# Mutations in a minibinder against a Noviherbaspirillum antidote protein

The starting design is a helical minibinder of 85 residues, modelled against an addiction module antidote protein from Noviherbaspirillum. All structures and effects on binding described here are computed, and none is measured.

Target sequence: MSKANKESAPSPEVRLESHQDVAAYLERLAGQGDPQAFIAGLGQVARAKGMTKIAREIGVGRESLYKSLSDHGNPEVDTVLKVVNALGLQIAFVPKQQ

Starting design: SDTPAEREARRRIRAFSRILESEEVSEEEFREGLAILRFLKRKGLFRLFERHFGMGPADIEQFFSESMPPEEFRRLKRELREVLQ

Backbone model:
Amino acid sequence: MSKANKESAPSPEVRLESHQDVAAYLERLAGQGDPQAFIAGLGQVARAKGMTKIAREIGVGRESLYKSLSDHGNPEVDTVLKVVNALGLQIAFVPKQQ
Amino acid sequence: SDTPAEREARRRIRAFSRILESEEVSEEEFREGLAILRFLKRKGLFRLFERHFGMGPADIEQFFSESMPPEEFRRLKRELREVLQ
Repeated sequence: MSKANKESAPSPEVRLESHQDVAAYLERLAGQGDPQAFIAGLGQVARAKGMTKIAREIGVGRESLYKSLSDHGNPEVDTVLKVVNALGLQIAFVPKQQ
Repeated sequence: SDTPAEREARRRIRAFSRILESEEVSEEEFREGLAILRFLKRKGLFRLFERHFGMGPADIEQFFSESMPPEEFRRLKRELREVLQ
């Protein structure tokens, strides 16, 4: 068990007020090649927008969405794409440079 | 293996699921949820709640804030925060 037994280490507050800032943040996380970091970041953005609202919009239960977008979540791709869409974003694929 | 306290905590955590799926959380459901959270705090087992739901203290507060009429939650917020600290 980690030394976070008191759960006093808060999540950093992320200033994600514009769609451009959110997109840049998520693109950076996706580019790192760490799926868990991306899922956690998506969860931070979703929480800032309102998890209840997103769950209703995409047709999933609130418990399911919180669990899927937790630090240890493993959401299906379907869920990830629906959340991205509900955040007012779309996915684009950019070829890597040589 | 679980201790007796851990087994009871898991039962109470599972009972919290119904509150999480309520379309609108009543004060009675809030009180039931609060009792569960108090038990977990007293036993030092809040980590089991976090692992099960993926929700920390801020997430729990946000859930109740979004799921209750604003005036009702404002009346109850301090009590929730005292349990979650």

The binder meets the target with helices 1, 3 and 4 and adjoining loops. Target Arg62 forms hydrogen bonds with binder Ser67 and the backbone of Leu20 and Ser22, while Phe63 rests against it. Target Glu63 is surrounded by binder Ser17, Leu20, Glu21 and Phe53. Nearby, binder Asp59 makes a salt bridge with target Arg47 and, together with Met55, lies against target Tyr66. Binder Gly54 and Gln62 also hydrogen-bond to Arg47, and Glu66 to target Thr52.

Each variant is made from, and compared with, the best design so far, called the reference. Mutated residues always belong to the binder.

## 1. S22N + S26D + Q62Y

In the loop after helix 1, Ser22 bonds to target Arg62 through its backbone, while Ser26 has no lasting contact. Gln62, in helix 4, bonds to the backbone of target Arg47. The predicted effect of replacing all three is strongly negative, and the binder can no longer be placed reliably. A bulky tyrosine may be unable to reproduce the glutamine's hydrogen bond, but its part is not isolated.

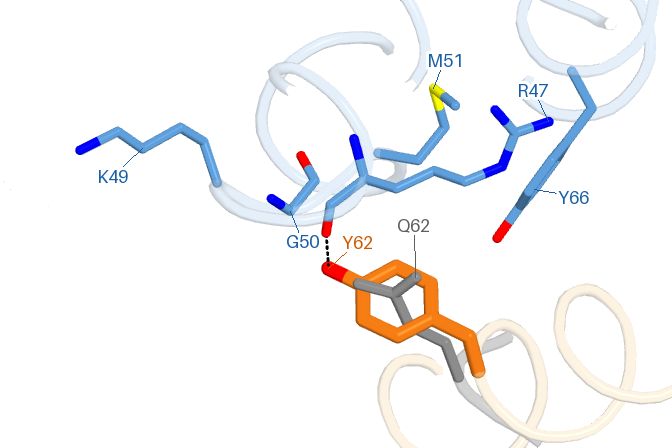
Q62Y, with the old side chain in gray, the new one in orange, and target Arg47, Lys49, Gly50, Met51 and Tyr66 in blue. Each close-up shows one of several predicted models, with close polar atoms joined by dashes; the text follows the consensus of the predictions, so the two can differ.

## 2. E21S

Serine replaces Glu21 of helix 1, which lies against target Gly61 and bonds to the backbone of target Glu63, close to that residue's like charge. By the model, the variant is far less likely to bind, and no dependable arrangement emerges. Serine is probably too short to keep these contacts, a loss that seems to outweigh any relief of repulsion.

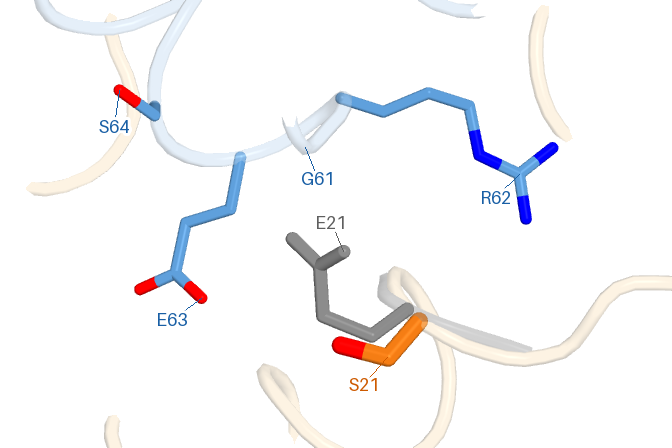
E21S beside target Gly61, Arg62, Glu63 and Ser64.

## 3. F46N + E50N + S67Q

Phe46 and Glu50, in helix 3, have no regular partner on the target, whereas Ser67, in helix 4, hydrogen-bonds to target Arg62. The variant is far inferior by the score, and its position on the target is uncertain. Glutamine may be too long for the serine's site, or losing the Phe46 ring may loosen the binder's own packing.

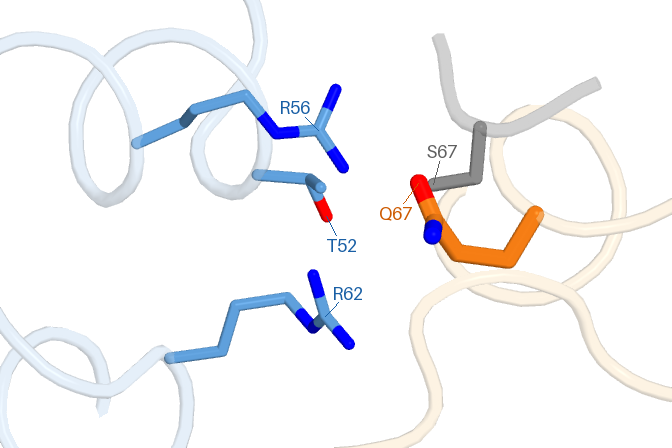
S67Q with target Thr52, Arg56 and Arg62.

## 4. S17Y + E23W

Aromatic residues replace Ser17 of helix 1, a hydrogen-bond partner of target Glu63, and the loop residue Glu23, which only grazes target Arg56 and Arg62. The pair has a large negative predicted effect and leaves no trustworthy interface to examine. Tyrosine could crowd a site suited to a small hydroxyl group, while tryptophan removes a negative charge near two arginines. Either could be responsible.

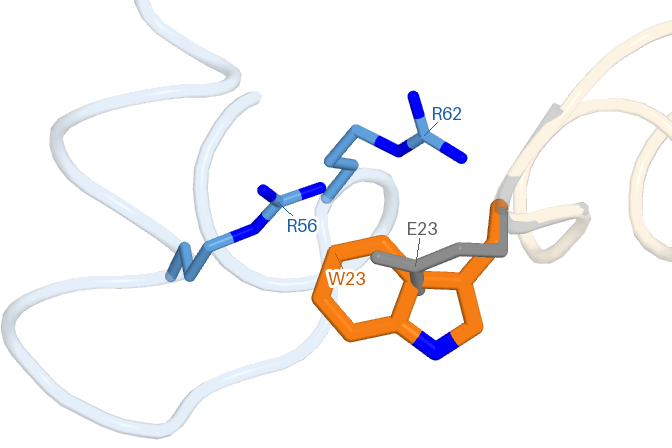
E23W near target Arg56 and Arg62, with the variant superimposed on the earlier design's pose.

## 5. E29D

This mutation shortens Glu29, a helix 2 residue without sustained target contact, and preserves its charge. The predicted effect is about neutral, so the starting design remains the reference. Asp29 likewise stays off the target. Elsewhere, binder Leu20 loses its packing against target Glu63, at no evident cost.

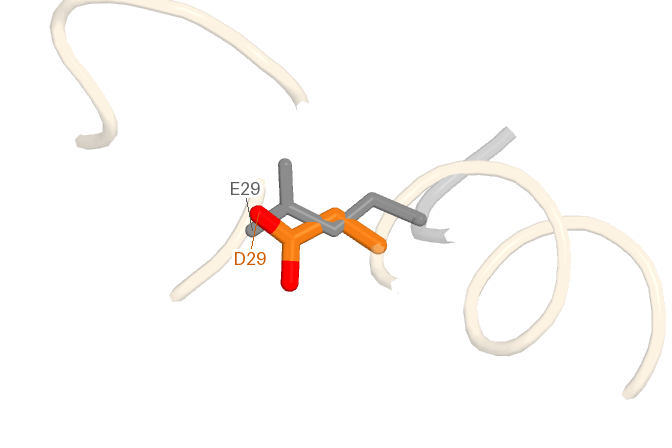
E29D, with no target residue near enough to draw.

## 6. I60V

Ile60 lies in helix 4 next to Asp59 but does not itself engage the target. With valine there, the design is roughly level with the reference by the score, and the mutation is not kept. Val60 gains no contact, and the loss of one methyl group appears tolerable in this background.

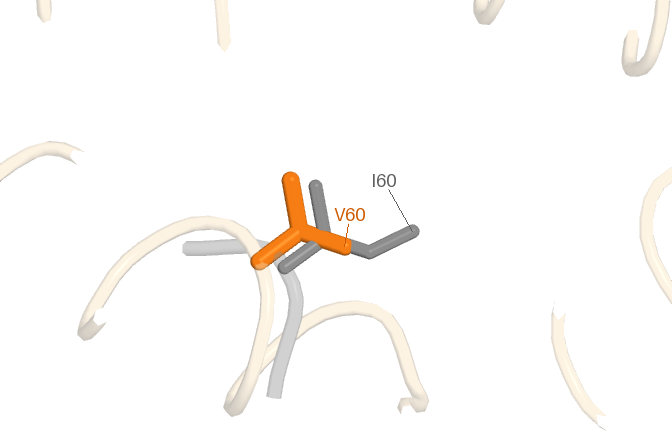
I60V, with no target residue in drawing range.

## 7. S17L + E50K + F53Y

Ser17 hydrogen-bonds to target Glu63, and Glu50 has no stable contact. Phe53, in helix 3, leans on Glu63 and shares a backbone-to-backbone hydrogen bond with target Lys67. Binding becomes much less likely by the model, which settles on no clear placement. Leucine cannot supply the serine's hydrogen bond, a plausible cause, although the charge reversal and the added tyrosine hydroxyl may also contribute.

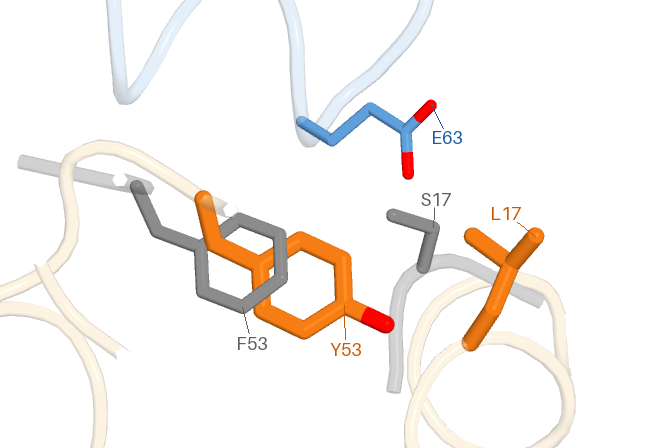
F53Y and S17L around target Glu63.

## 8. V25I + S67N

Val25 is a loop residue with no persistent target contact, and Ser67 bonds to target Arg62. The predicted effect is positive, and this variant becomes the reference. Asn67 keeps the bond to Arg62 and adds one to target Thr52, while Ile25 stays out of the interface. A short amide that both donates and accepts hydrogen bonds seems well suited to linking these two residues, though a contribution from Ile25 cannot be excluded.

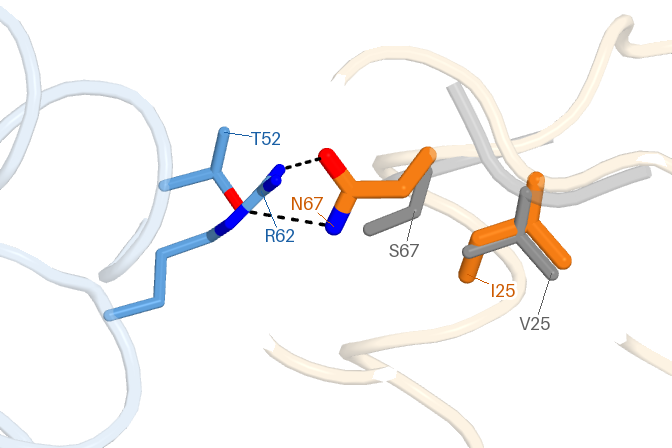
S67N and V25I, shown with target Thr52 and Arg62.

## 9. H52D

Aspartate replaces His52 of helix 3, which only brushes target Glu63 and Lys67. By the score, the result is far inferior to the new reference, with no reliable bound arrangement. A negative charge near Glu63 may be repelled, or the histidine may help to shape this part of the helix. Light contact evidently does not mean that a position is free to vary.

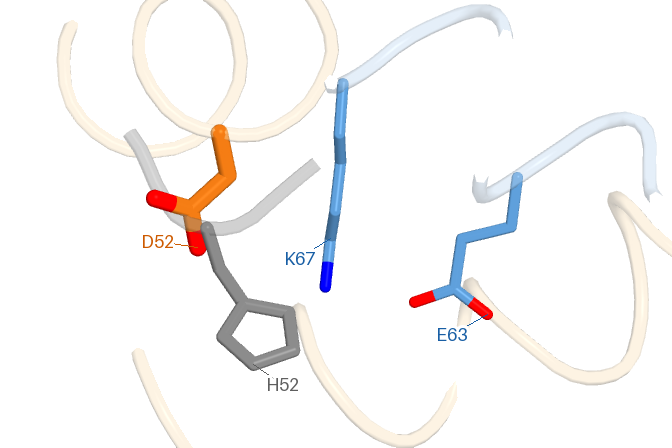
H52D near target Glu63 and Lys67.

## 10. I60V + E71A

Neither Ile60 nor Glu71, in helix 5, is in regular contact with the target. Together their mutations have a strongly negative predicted effect, and the complex is no longer well defined. The contacts do not explain this. I60V was neutral in the starting design, so the cause could be E71A, the combination or the changed background.

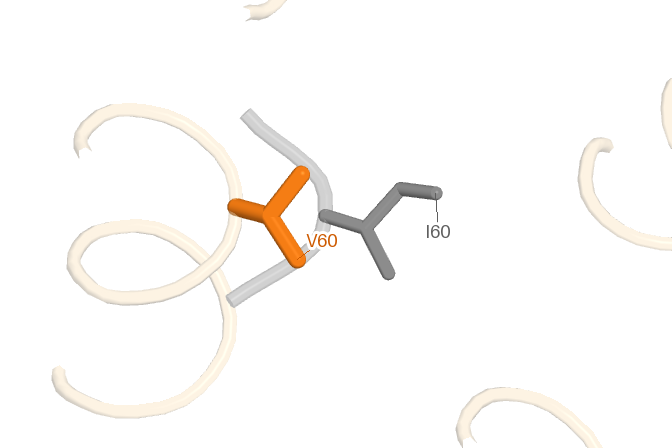
I60V, without any target residue close enough to show.

## 11. E72L

Glu72, a helix 5 residue with no consistent target partner, becomes hydrophobic leucine. The variant is superior by the score and is carried forward as the reference. Leu72 does not engage the target either, so the benefit is presumably indirect. Leucine favors helices and might steady the binder near the end of helix 4.

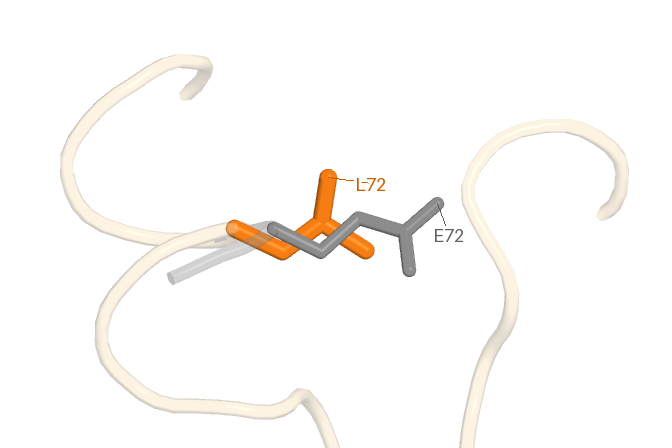
E72L, with no target residue close enough to appear.

## 12. R10H + S22V + E71A

Arg10, in helix 1, and Glu71 make no lasting target contact, while Ser22 bonds to target Arg62 through its backbone. By the model, this variant is more likely to bind, and all three mutations enter the reference. Val22 retains the backbone bond, and His10 and Ala71 add no contact. A branched valine may stiffen the loop, but no single mutation can be credited. E71A, also present in variant 10, is therefore not prohibitive in every setting.

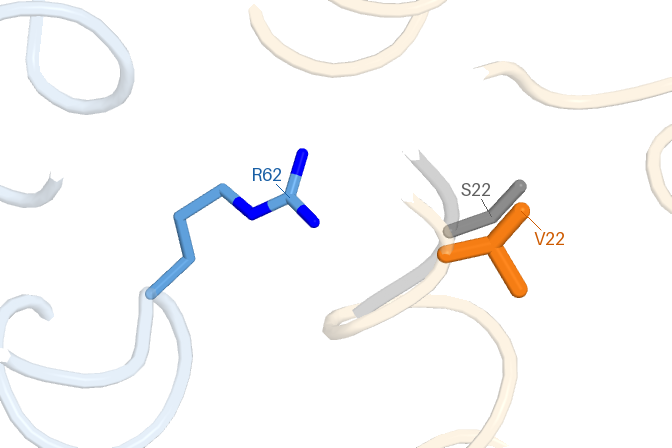
S22V next to target Arg62.

## 13. R42E

This mutation reverses the charge of Arg42, which sits in helix 2 without a steady hold on the target. The predicted likelihood of binding is essentially unchanged, and the reference stands. Glu42 finds no target partner either, which probably accounts for the indifference.

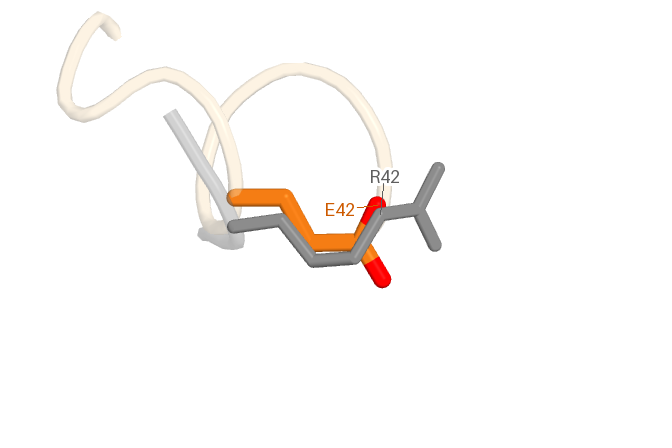
R42E, with no target residue within drawing distance.

## 14. R42E + K77R

The same reversal is joined by a conservative exchange at Lys77 in helix 5, also outside the interface. By the score the variant is comparable to the reference, and neither mutation is retained. Neither new side chain engages the target, and arginine likely serves much as lysine does by keeping the positive charge.

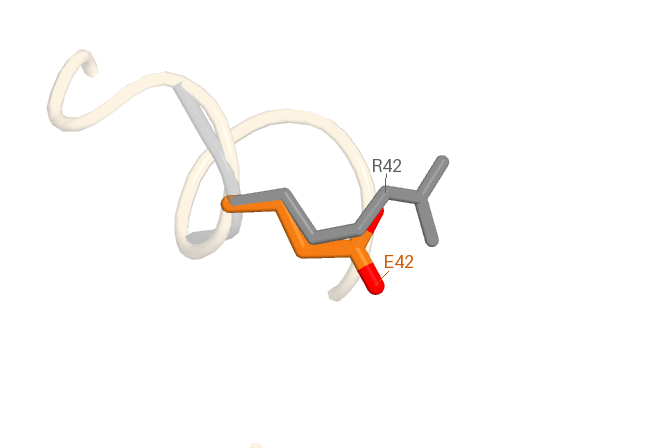
R42E in the double mutant, with no target residue near enough to include.

## 15. E29D + R42E + K43E

Glu29, Arg42 and Lys43 all belong to helix 2, and none has a stable target contact. The predicted effect is large and negative, leaving the binder without a credible placement. Direct contacts offer no explanation. Since E29D and R42E were each neutral when tried alone, suspicion falls on K43E or on the accumulated negative charge, which might disturb the binder's fold.

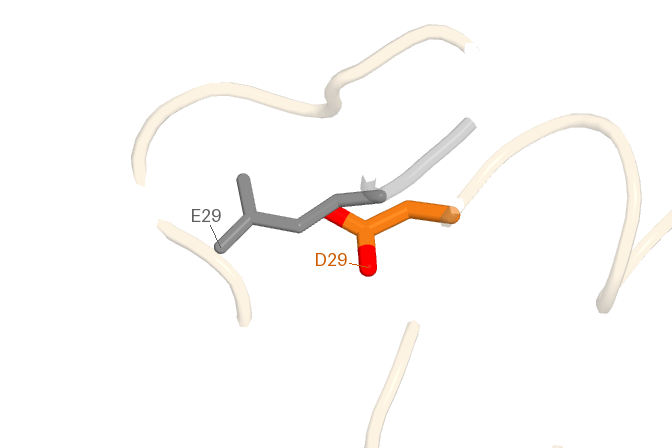
E29D in the triple mutant, with no target residue close enough to draw.

## 16. S17V + H52F

Hydrophobic residues replace Ser17, which bonds to target Glu63, and His52, which lightly touches target Glu63 and Lys67. The model finds the variant far less likely to bind and cannot position it with confidence. Both mutations remove polar groups near the Glu63 carboxylate, which may be left without adequate partners. This fits the earlier losses involving either position, although the two effects are not separated.

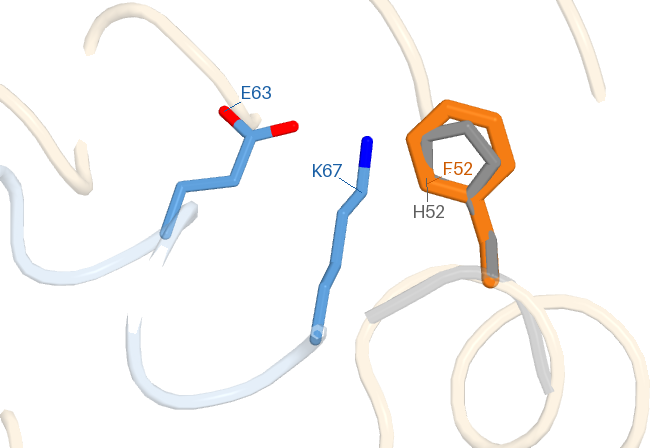
H52F near target Glu63 and Lys67, with the variant overlaid on the earlier design's pose.

## 17. E21T + R51E + H52E

In the current reference, Glu21 rests on target Gly61 and bonds to the backbone of target Arg62 and Glu63. Arg51, in helix 3, lies against target His72 and hydrogen-bonds to it, while His52 skims target Glu63 and Lys67. The variant proves far inferior by the score, and its binding mode is unresolved. Threonine probably lacks the necessary reach, as serine seemed to in variant 2. The new glutamates may also cost the His72 contact and repel Glu63.

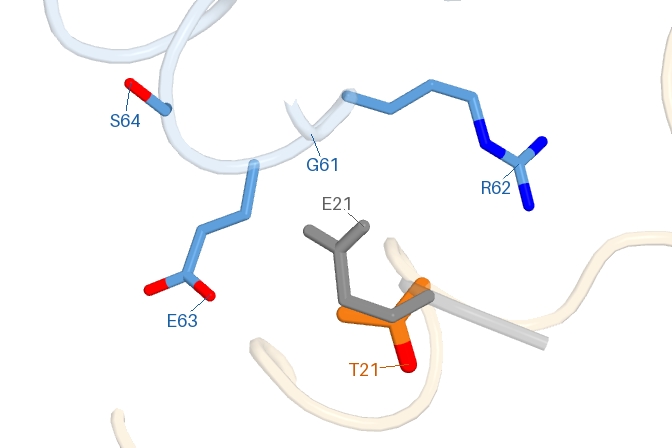
E21T beside target Gly61, Arg62, Glu63 and Ser64.

## 18. F53N

Phe53, whose contact in the reference is its packing against target Glu63, becomes a small polar asparagine. The predicted effect is strongly negative, and the reference is kept. Asn53 makes only glancing contact with target Glu63, Tyr66 and Lys67. The aromatic ring probably supplies a broad packing surface that the amide cannot replace.

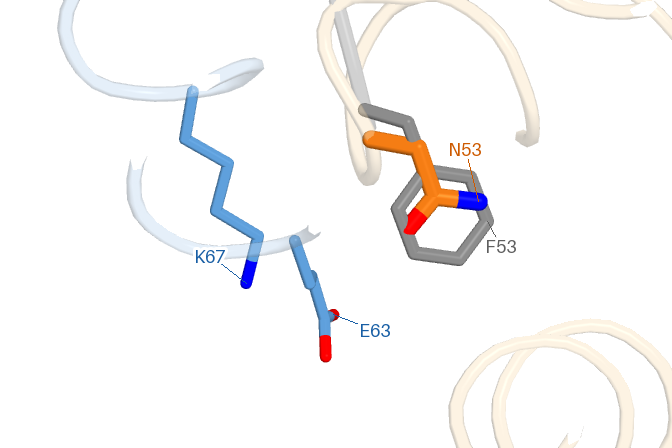
F53N with target Glu63 and Lys67.

## The final design

The best design overall is variant 12, which carries R10H + S22V + V25I + S67N + E71A + E72L relative to the start.

Final sequence: SDTPAEREAHRRIRAFSRILEVEEISEEEFREGLAILRFLKRKGLFRLFERHFGMGPADIEQFFSENMPPALFRRLKRELREVLQ

It is far superior to the starting design by the score, and its interface is predicted with confidence. Binder Asn67 links target Thr52 and Arg62. Two unmutated binder residues also have firmer contacts than at the start: Glu23 forms a salt bridge with target Arg56, and Arg51 engages target His72.

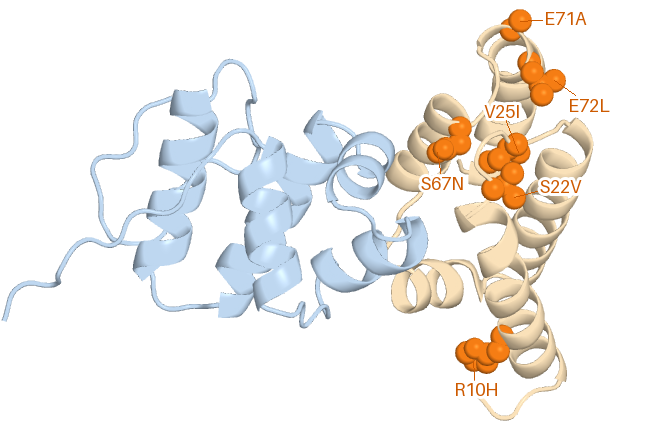
The final complex, with the target in pale blue, the binder in pale orange and the side chains that differ from the start as orange spheres.

## What this target wants from a binder

The predictions favor a binder that encloses target Gly61, Arg62 and Glu63. Single mutations give the clearest evidence, supporting a long glutamate at binder position 21 to reach the target backbone, an aromatic ring at 53 to cover Glu63, and histidine over aspartate at 52. A small hydroxyl at 17 and a short amide at 67 also appear favored, although both were changed only alongside other positions. Positions 20 and 22 hold Arg62 through their backbone, and valine is compatible with that role at 22.

The rest of the modelled interface uses binder Asp59, Gly54 and Gln62 at target Arg47, Met55 at Tyr66, Phe63 at Arg62, Glu66 at Thr52, Glu23 at Arg56 and Arg51 at His72. These pairings are reasonable to preserve, but none was tested alone.

The predictions argue against shortening binder Glu21 or Phe53, against an acidic residue at 52 and, less directly, against bulky or hydrophobic residues at 17. Away from the interface they favor leucine at 72 and tolerate several single changes, but they caution against combining mutations untested, including adjacent charge reversals in helix 2.